# Recognition of the thioesterase THEM4 by a helical minibinder

The target was a bacterial acyl-coenzyme A thioesterase, THEM4, possibly a single domain of it. Its site combined nonpolar surfaces from helices, strands and loops with a charged rim.

Target sequence: MLSDDDVKWLETPQPGWSALRLPHMILEDSFVSGDSSGRRLSLRFFRHDPDRSLRAKVIFGPGTQGPPGHAHGGSMAAVLDDAMGGAAWMQGHPVVAAELTARFKTMLPLGARCVVEAWVSAVDGRKVRVAGRLRQGDGDTVFAEGEALFITLDPKKFGVLTSEASRIFSELDEGTS

Starting 75-residue binder: GEERFRSRRENFAEIFIEMMQRIREVKEKILRKMRSSDDSSESRERLEKQLRKLEKLVRMFQRVFEEDFEDVFNQ

Predicted structure:
């Protein structure tokens, strides 16, 4: 269970950050960001306004344990993946992951308040490269670094999808009165 | 309408996010109506039809993601 202080910390942007919504935060049962219990991962996403990179506040709950008292490396990698994907989405690239690399630097104690930083490093056609860093929230310790290759959705397929969605919503609004 | 306005209207990521939010809102509204609805079979059937339309939309999203992934890695 997250304490009230932990929830407040998660929800409070640092100076220069704006609140941000991402598709993986909206889906029910999202593996990384959908746990409201506080047992696993608790995340809030923000935009870093000066450079338009992504920031996330993260608390690793007891259900993320790998080594005794510390977060499983897979949970750290999953957090980096979500944040790096979010950075691409925030820059207007609707993407899915193709490659993920995580480099673990320091053991992450359960309950730690962490910040993820993620930013697009290169764009080449449908390929979007993103980097990330998982660090102590109120300090200089780096727990892990990440690099990823993402692939953008085909604009033609996405345009068809949005057109169909508009039609369905019009039908549902017509039927809800 | 400047460059910022055009970018927002052509930003498919933002459109996708808004659409997913709308799906969630409509789904929650339908589910609330189903919980408050008595055993009227006609009202329940209408709400279930609406849910099926939302599920069809979600399946279309899933297929688009699946197809794009295969296209990239099979080339």
């Amino acid at each position: 269970m997250l304490s009230d202080d932990d929830v407040k910390w998660l929800e409070t942007p640092q100076p220069g950050w704006s609140a941000l919504r991402l598709p993986h935060m909206i889906l029910e049962d999202s593996f990384v960001s959908g746990d409201s219990s506080g047992r696993r991962l608790s995340l809030r996403f923000f935009r870093h306004d000066p450079d338009r990179s992504l920031r996330a506040k993260v608390i690793f709950g007891p259900g993320t344990q790998g080594p005794p008292g510390h977060a499983h490396g897979g949970s750290m990698a999953a957090v980096l993946d979500d944040a790096m994907g979010g950075a691409a989405w925030m820059q207007g690239h609707p993407v899915v992951a193709a490659e993920l690399t995580a480099r673990f630097k320091t053991m992450l104690p359960l309950g730690a308040r962490c910040v993820v930083e993620a930013w697009v490093s290169a764009v080449d056609g449908r390929k979007v490269r993103v980097a990330g860093r998982l660090r102590q929230g109120d300090g200089d310790t780096v727990f892990a670094e990440g690099e990823a290759l993402f692939i953008t959705l085909d604009p033609k397929k996405f345009g068809v999808l949005t057109s169909e969605a508009s039609r369905i919503f019009s039908e549902l609004d017509e039927g809800t009165s | 309408g400047e460059e910022r306005f055009r970018s927002r209207r052509e930003n498919f990521a933002e459109i996708f996010i808004e659409m997913m939010q709308r799906i969630r809102e409509v789904k929650e509204k339908i589910l609330r109506k189903m919980r408050s609805s008595d055993d009227s079979s006609e009202s329940r059937e209408r709400l279930e039809k609406q849910l099926r339309k939302l599920e069809k939309l979600v399946r279309m999203f899933q297929r688009v993601f699946e197809e794009d992934f295969e296209d990239v890695f099979n080339q």

All structures and outcomes described here were computed, and none was measured experimentally.

The binder's second helix lay against target Pro23, Trp89, Phe158 and Phe169, while its third ran from target Leu172 past Leu161 to Ile151. Each step introduced mutations into the parent sequence, the best design at that point, and was judged against it. Residues below belong to the binder unless marked as the target's.

## The charged rim and nonpolar center

Step 1 combined p.Arg6Leu in helix 1 with p.Val26Arg in helix 2. Arg6 had no stable contact, and Val26 only grazed target Phe169 and Leu172. The result was a predicted gain, and both mutations were kept. Arg26 formed a salt bridge with target Asp173 and hydrogen bonds to target Thr176 and the Leu172 backbone. Its reach and charge plausibly suited this acidic edge, although its effect was not separated from that of the noncontacting Leu6.

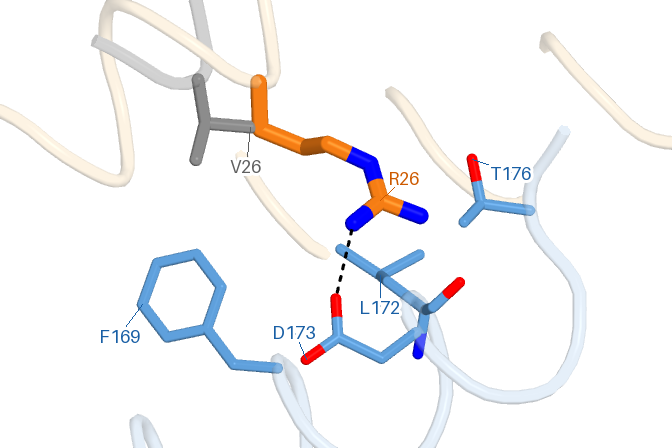
The p.Val26Arg site, with the old side chain gray, the new one orange, and target Phe169, Leu172, Asp173 and Thr176 blue. These views use one predicted model apiece and draw its polar contacts as dashes; the text goes by what most predictions agree on, which may be fewer bonds.

Step 2 introduced p.Phe12Met and p.Ile17Phe in helix 2, and p.Asp68Ser and p.Val72Glu in helix 3. Phe12 had touched target Pro94 and Phe158; Ile17, target Arg21, Leu22, Pro23 and Ile26; and Val72, target Ile151. Asp68 lacked a steady partner in this parent.

A predicted gain carried all four forward. Met12 added target Pro155, while Phe17 covered most of isoleucine's patch. Ser68 hydrogen-bonded with target Arg126 and the Asp154 backbone, and Glu72 paired with target Arg126. Moving an acid away from target Asp154 may have helped.

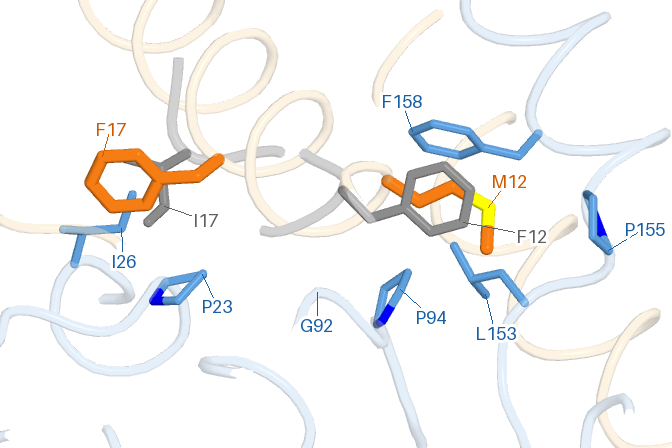
Mutations p.Ile17Phe and p.Phe12Met amid target Pro23, Ile26, Pro94, Pro155 and Phe158.

## Helix 2 around target Pro23 and Trp89

Step 3 comprised p.Glu10Gly, p.Phe17Trp, p.Arg24Lys and p.Phe61Trp. Glu10, in a loop, had no partner. Phe17 had rested on target Leu22, Pro23 and Ile26, Arg24 had hydrogen-bonded to the target's Ile26 backbone, and Phe61 had met target Leu161. The prediction was essentially unchanged, so the parent sequence stayed. Positions 17 and 24 released target Ile26 while Trp61 added target Phe158, changes that perhaps offset each other.

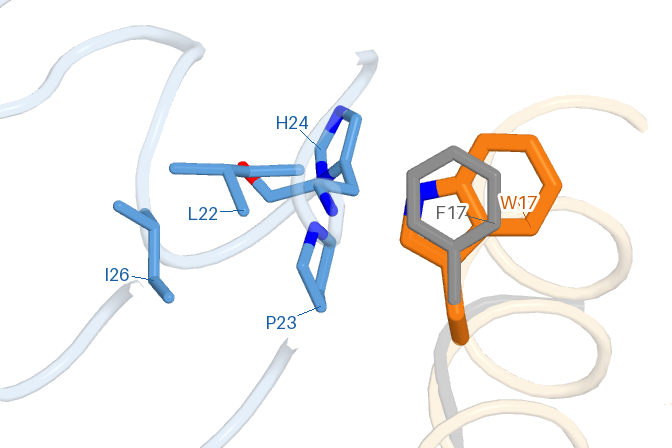
Mutation p.Phe17Trp beside target Leu22, Pro23, His24 and Ile26.

Step 4 paired p.Met12Glu with p.Ala13Tyr. Met12 had contacted target Pro94, Pro155 and Phe158, and Ala13 had sat against target Trp89 and Gly92. A predicted loss followed. Glu12 retained only target Phe158, and Tyr13 reached toward target Arg21, giving up a backbone hydrogen bond to target Gly92. Charge on a nonpolar patch or bulk at a close approach could have been responsible.

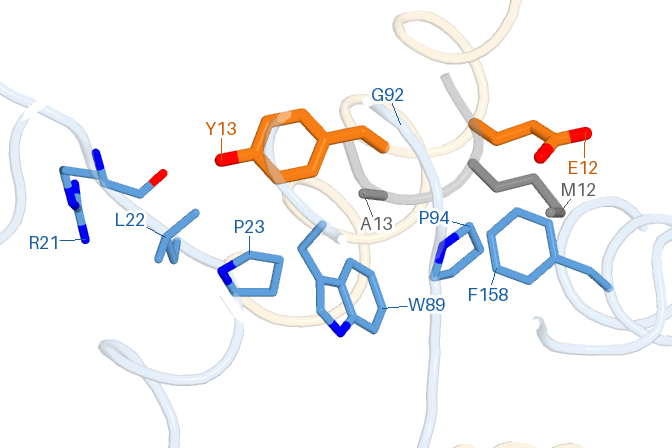
Mutations p.Ala13Tyr and p.Met12Glu with target Arg21, Trp89, Gly92, Pro94 and Phe158.

In step 5 the mutations were p.Glu10Asp, p.Phe16Val, p.Arg22Lys and p.Met60Leu. Glu10 had been free; Phe16 had touched target Pro23, Trp89 and Phe158; Arg22, target Phe169; and Met60, target Leu161 and Glu164. Neither gain nor loss was predicted. Val16 exchanged target Pro23 for Pro94, while Lys22 and Leu60 kept the same partners, suggesting that packing largely survived.

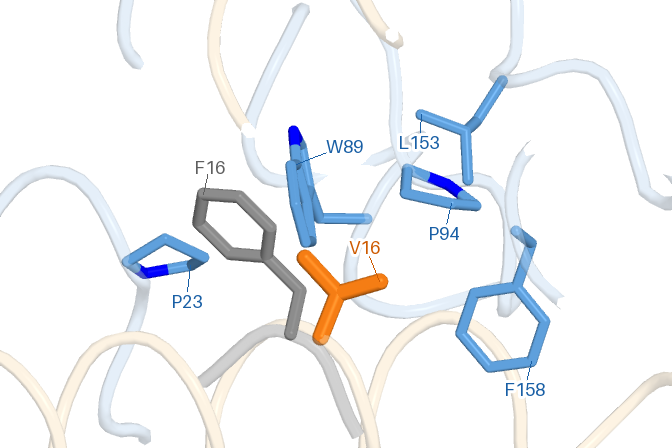
Mutation p.Phe16Val among target Pro23, Trp89, Pro94 and Phe158.

## The target's strands and adjoining loops

Step 6 brought together p.Glu10Leu, p.Ile15Val, p.Phe17His and p.Ser68Gln. Glu10 had no partner, Ile15 had touched target Phe158, Phe17 had covered the target's Pro23 patch, and Ser68 had engaged target Arg126, Leu153 and Asp154. This set produced a predicted loss. Val15 kept its contact and Gln68 still made hydrogen bonds, but His17 held only target Pro23. Poorer nonpolar coverage was one possible cause.

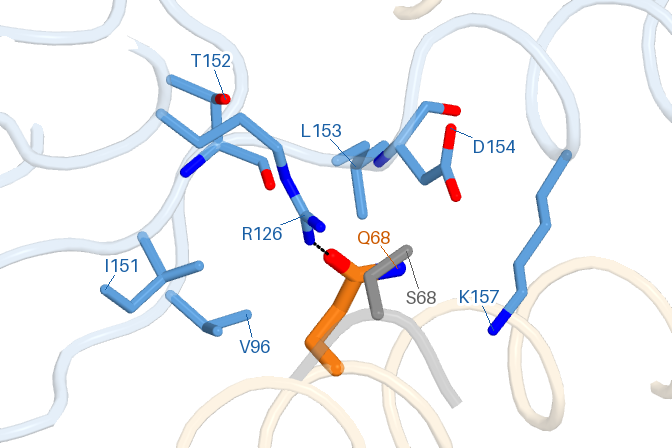
Mutation p.Ser68Gln near target Val96, Arg126, Leu153 and Asp154.

Step 7 made p.Met20Leu and p.Phe69Asn. Met20 had brushed target Ile26 and Leu27, whereas Phe69 had lain on target Val96 and Ala98. The pair registered a predicted loss. Leu20 remained marginal and Asn69 lost target Ala98; a small amide probably covered this nonpolar strand less well than a ring.

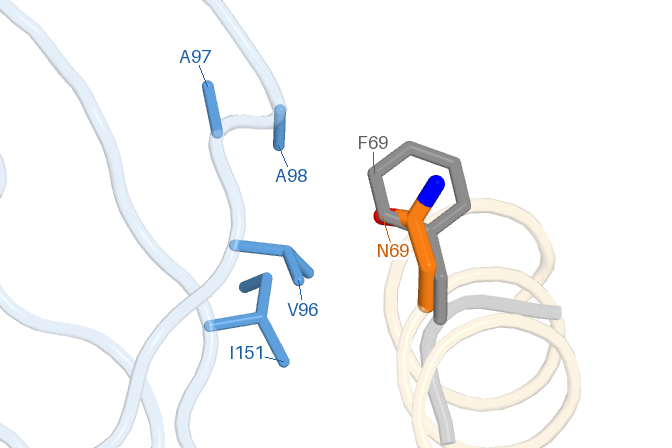
Mutation p.Phe69Asn against target Val96, Ala97, Ala98 and Ile151.

## The target's C-terminal helix

Step 8 joined p.Met19Phe to p.Leu57Val. Met19 had contacted target Leu161 and Thr162, and Leu57 target Ala165 and Ile168. The variant came out level with the parent sequence and was set aside. Phe19 left target Leu161 and reached target Ala165 and Phe169, while Val57 kept only target Ile168. The larger residue may have compensated for the smaller.

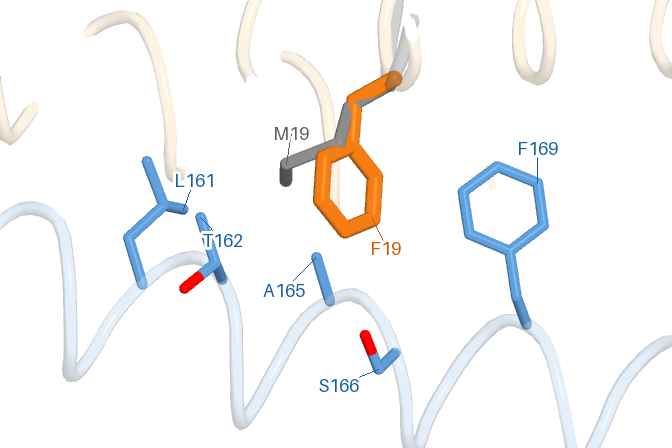
Mutation p.Met19Phe alongside target Leu161, Thr162, Ala165 and Phe169.

Step 9 applied p.Phe5Glu, at a noncontacting position, and p.Arg26Lys, where arginine had engaged target Leu172 and Asp173. Predicted binding held steady. Lys26 preserved the salt bridge and added target Phe169, suggesting that either long cation could serve.

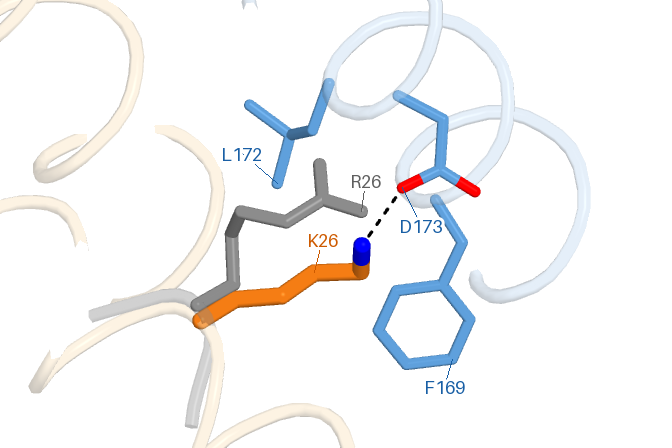
Mutation p.Arg26Lys facing target Phe169, Leu172 and Asp173.

Step 10 combined p.Glu10Leu with p.Phe61Val. Glu10 had no lasting contact, and Phe61 had leaned on target Leu161. The predicted gain was large, and both mutations entered the parent sequence. Leu10 remained unengaged and Val61 still met target Leu161. Elsewhere, Met12 added target Leu153, and Met19 traded target Thr162 for Ala165. The helices may have settled differently, but these modest shifts did not explain so large an effect.

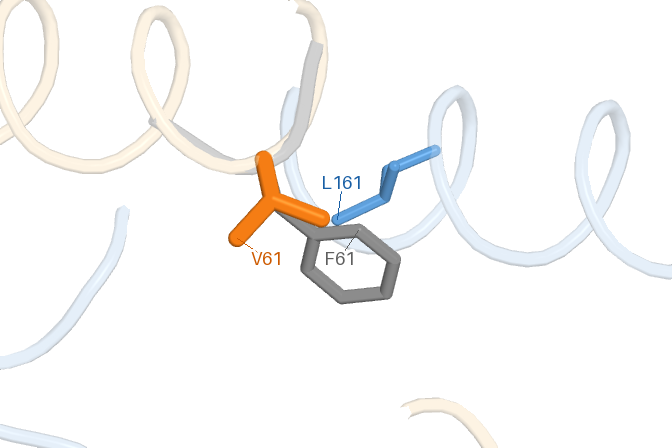
Mutation p.Phe61Val next to target Leu161.

## The aromatic patch and its periphery

Step 11 coupled p.Glu2Gly, at a position without target contacts, with p.Phe16Val, where the ring had touched target Trp89 and Phe158. The outcome was a predicted loss. Val16 kept both partners and added target Pro94, so the contacts offered no clear explanation. The same mutation had been tolerated in step 5, with a different parent and companions.

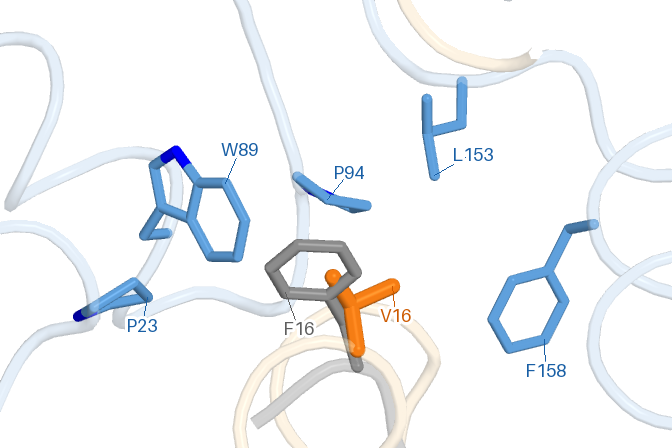
Mutation p.Phe16Val with target Trp89, Pro94, Leu153 and Phe158.

Step 12 introduced p.Ala13Met and p.Phe16Lys. Ala13 had adjoined target Trp89 and Gly92, and Phe16 target Trp89 and Phe158. A large predicted loss resulted. The binder could not be placed reliably, leaving its new contacts unknown. Crowding at position 13 and burial of a charge at 16 were plausible causes.

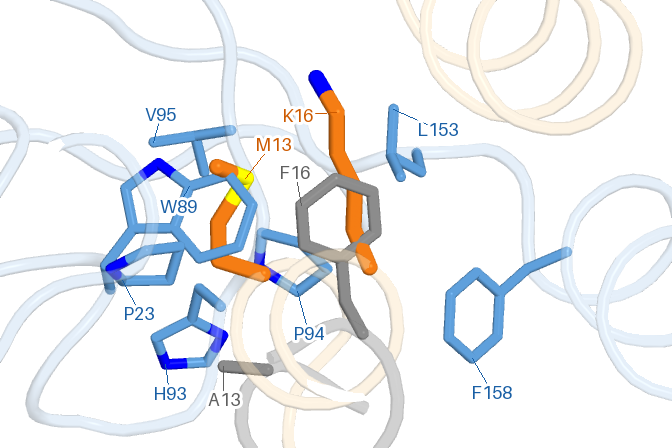
Mutations p.Ala13Met and p.Phe16Lys, superimposed on the parent's pose, near target Trp89, Pro94 and Phe158.

Step 13 tested p.Glu2Gly with p.Lys53Ser. Glu2 had been free, while Lys53 had formed a salt bridge with target Glu171. No appreciable change was predicted. Ser53 touched target Ile168 instead, so the salt bridge appeared dispensable. Tolerance of Gly2 here also pointed toward Val16 as the likelier liability in step 11.

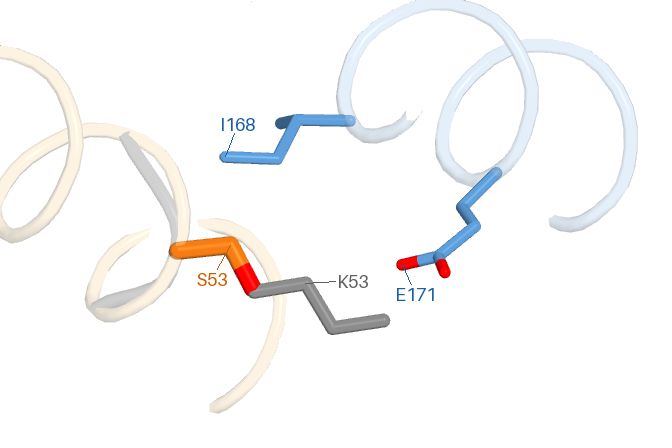
Mutation p.Lys53Ser beside target Ile168 and Glu171.

Step 14 comprised p.Phe16Tyr, p.Arg24Leu, p.Ser68Lys and p.Phe69Tyr. Phe16 had met target Trp89 and Phe158; Arg24, the target's Ile26 backbone; Ser68, target Arg126, Leu153 and Asp154; and Phe69, target Val96 and Ala98. Together they gave a predicted loss. Both tyrosines extended their packing, but Leu24 replaced a hydrogen bond with nonpolar contact and Lys68 disengaged. Lost hydrogen bonds, or repulsion from target Arg126, may have outweighed the added packing.

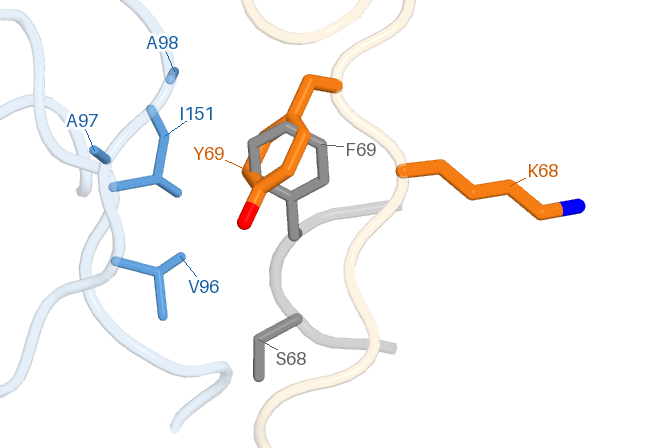
Mutations p.Phe69Tyr and p.Ser68Lys, with the parent superimposed on the new pose, near target Val96, Ala98 and Ile151.

Step 15 paired p.Asn11Ser with the reversion p.Met12Phe. Asn11 had touched target Gly92, and Met12 target Pro94, Leu153 and Phe158. The comparison showed a predicted loss. Ser11 scarcely reached target Gly92, and although Phe12 added target Pro155, Phe73 lost target Ile151. Weaker loop contact or a less adaptable side chain at position 12 might have been responsible.

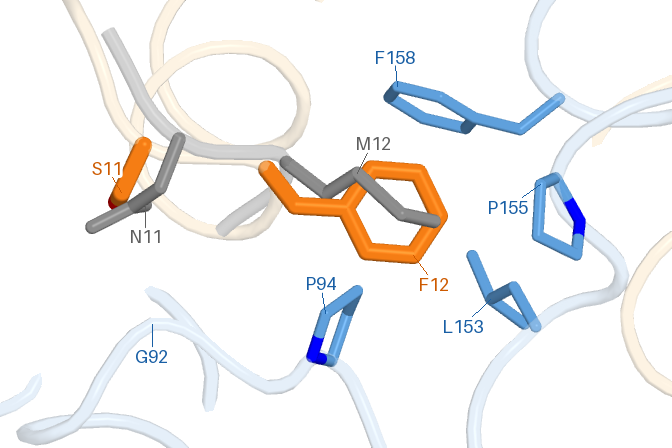
Mutations p.Met12Phe and p.Asn11Ser among target Gly92, Pro94, Leu153, Pro155 and Phe158.

## The interface as a whole

The best design arose in step 10 and represented a large predicted gain over the start. It carried p.Arg6Leu, p.Glu10Leu, p.Phe12Met, p.Ile17Phe, p.Val26Arg, p.Phe61Val, p.Asp68Ser and p.Val72Glu.

Final sequence: GEERFLSRRLNMAEIFFEMMQRIRERKEKILRKMRSSDDSSESRERLEKQLRKLEKLVRMVQRVFEESFEDEFNQ

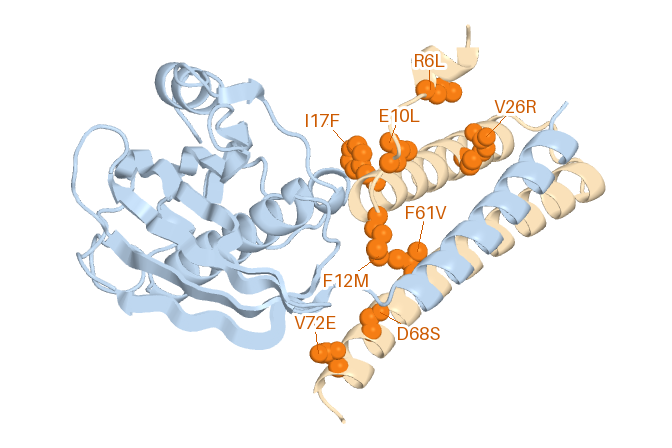
The final complex, with the target pale blue, the binder pale orange and side chains differing from the start as orange spheres.

The predictions favored a nonpolar face on helix 2: flexible Met12, small Ala13 and aromatic Phe16 around target Trp89 and Phe158, with Phe17 on the target's Pro23 patch. On helix 3, they favored Leu57, Met60, compact Val61 and Val64 along the target's C-terminal helix, and Phe65 and Phe69 over target Val96. At the rim, the preferred arrangement placed a long cation at 26 near target Asp173, a small hydrogen-bonding residue at 68, and an acid at 72 near target Arg126.

Because mutations came in groups, these individual preferences remained inferences. The features to avoid, judging from the predicted losses, were charge at 12 or 16, bulk at 13, smaller polar replacements for the rings at 17 and 69, and long side chains at 68.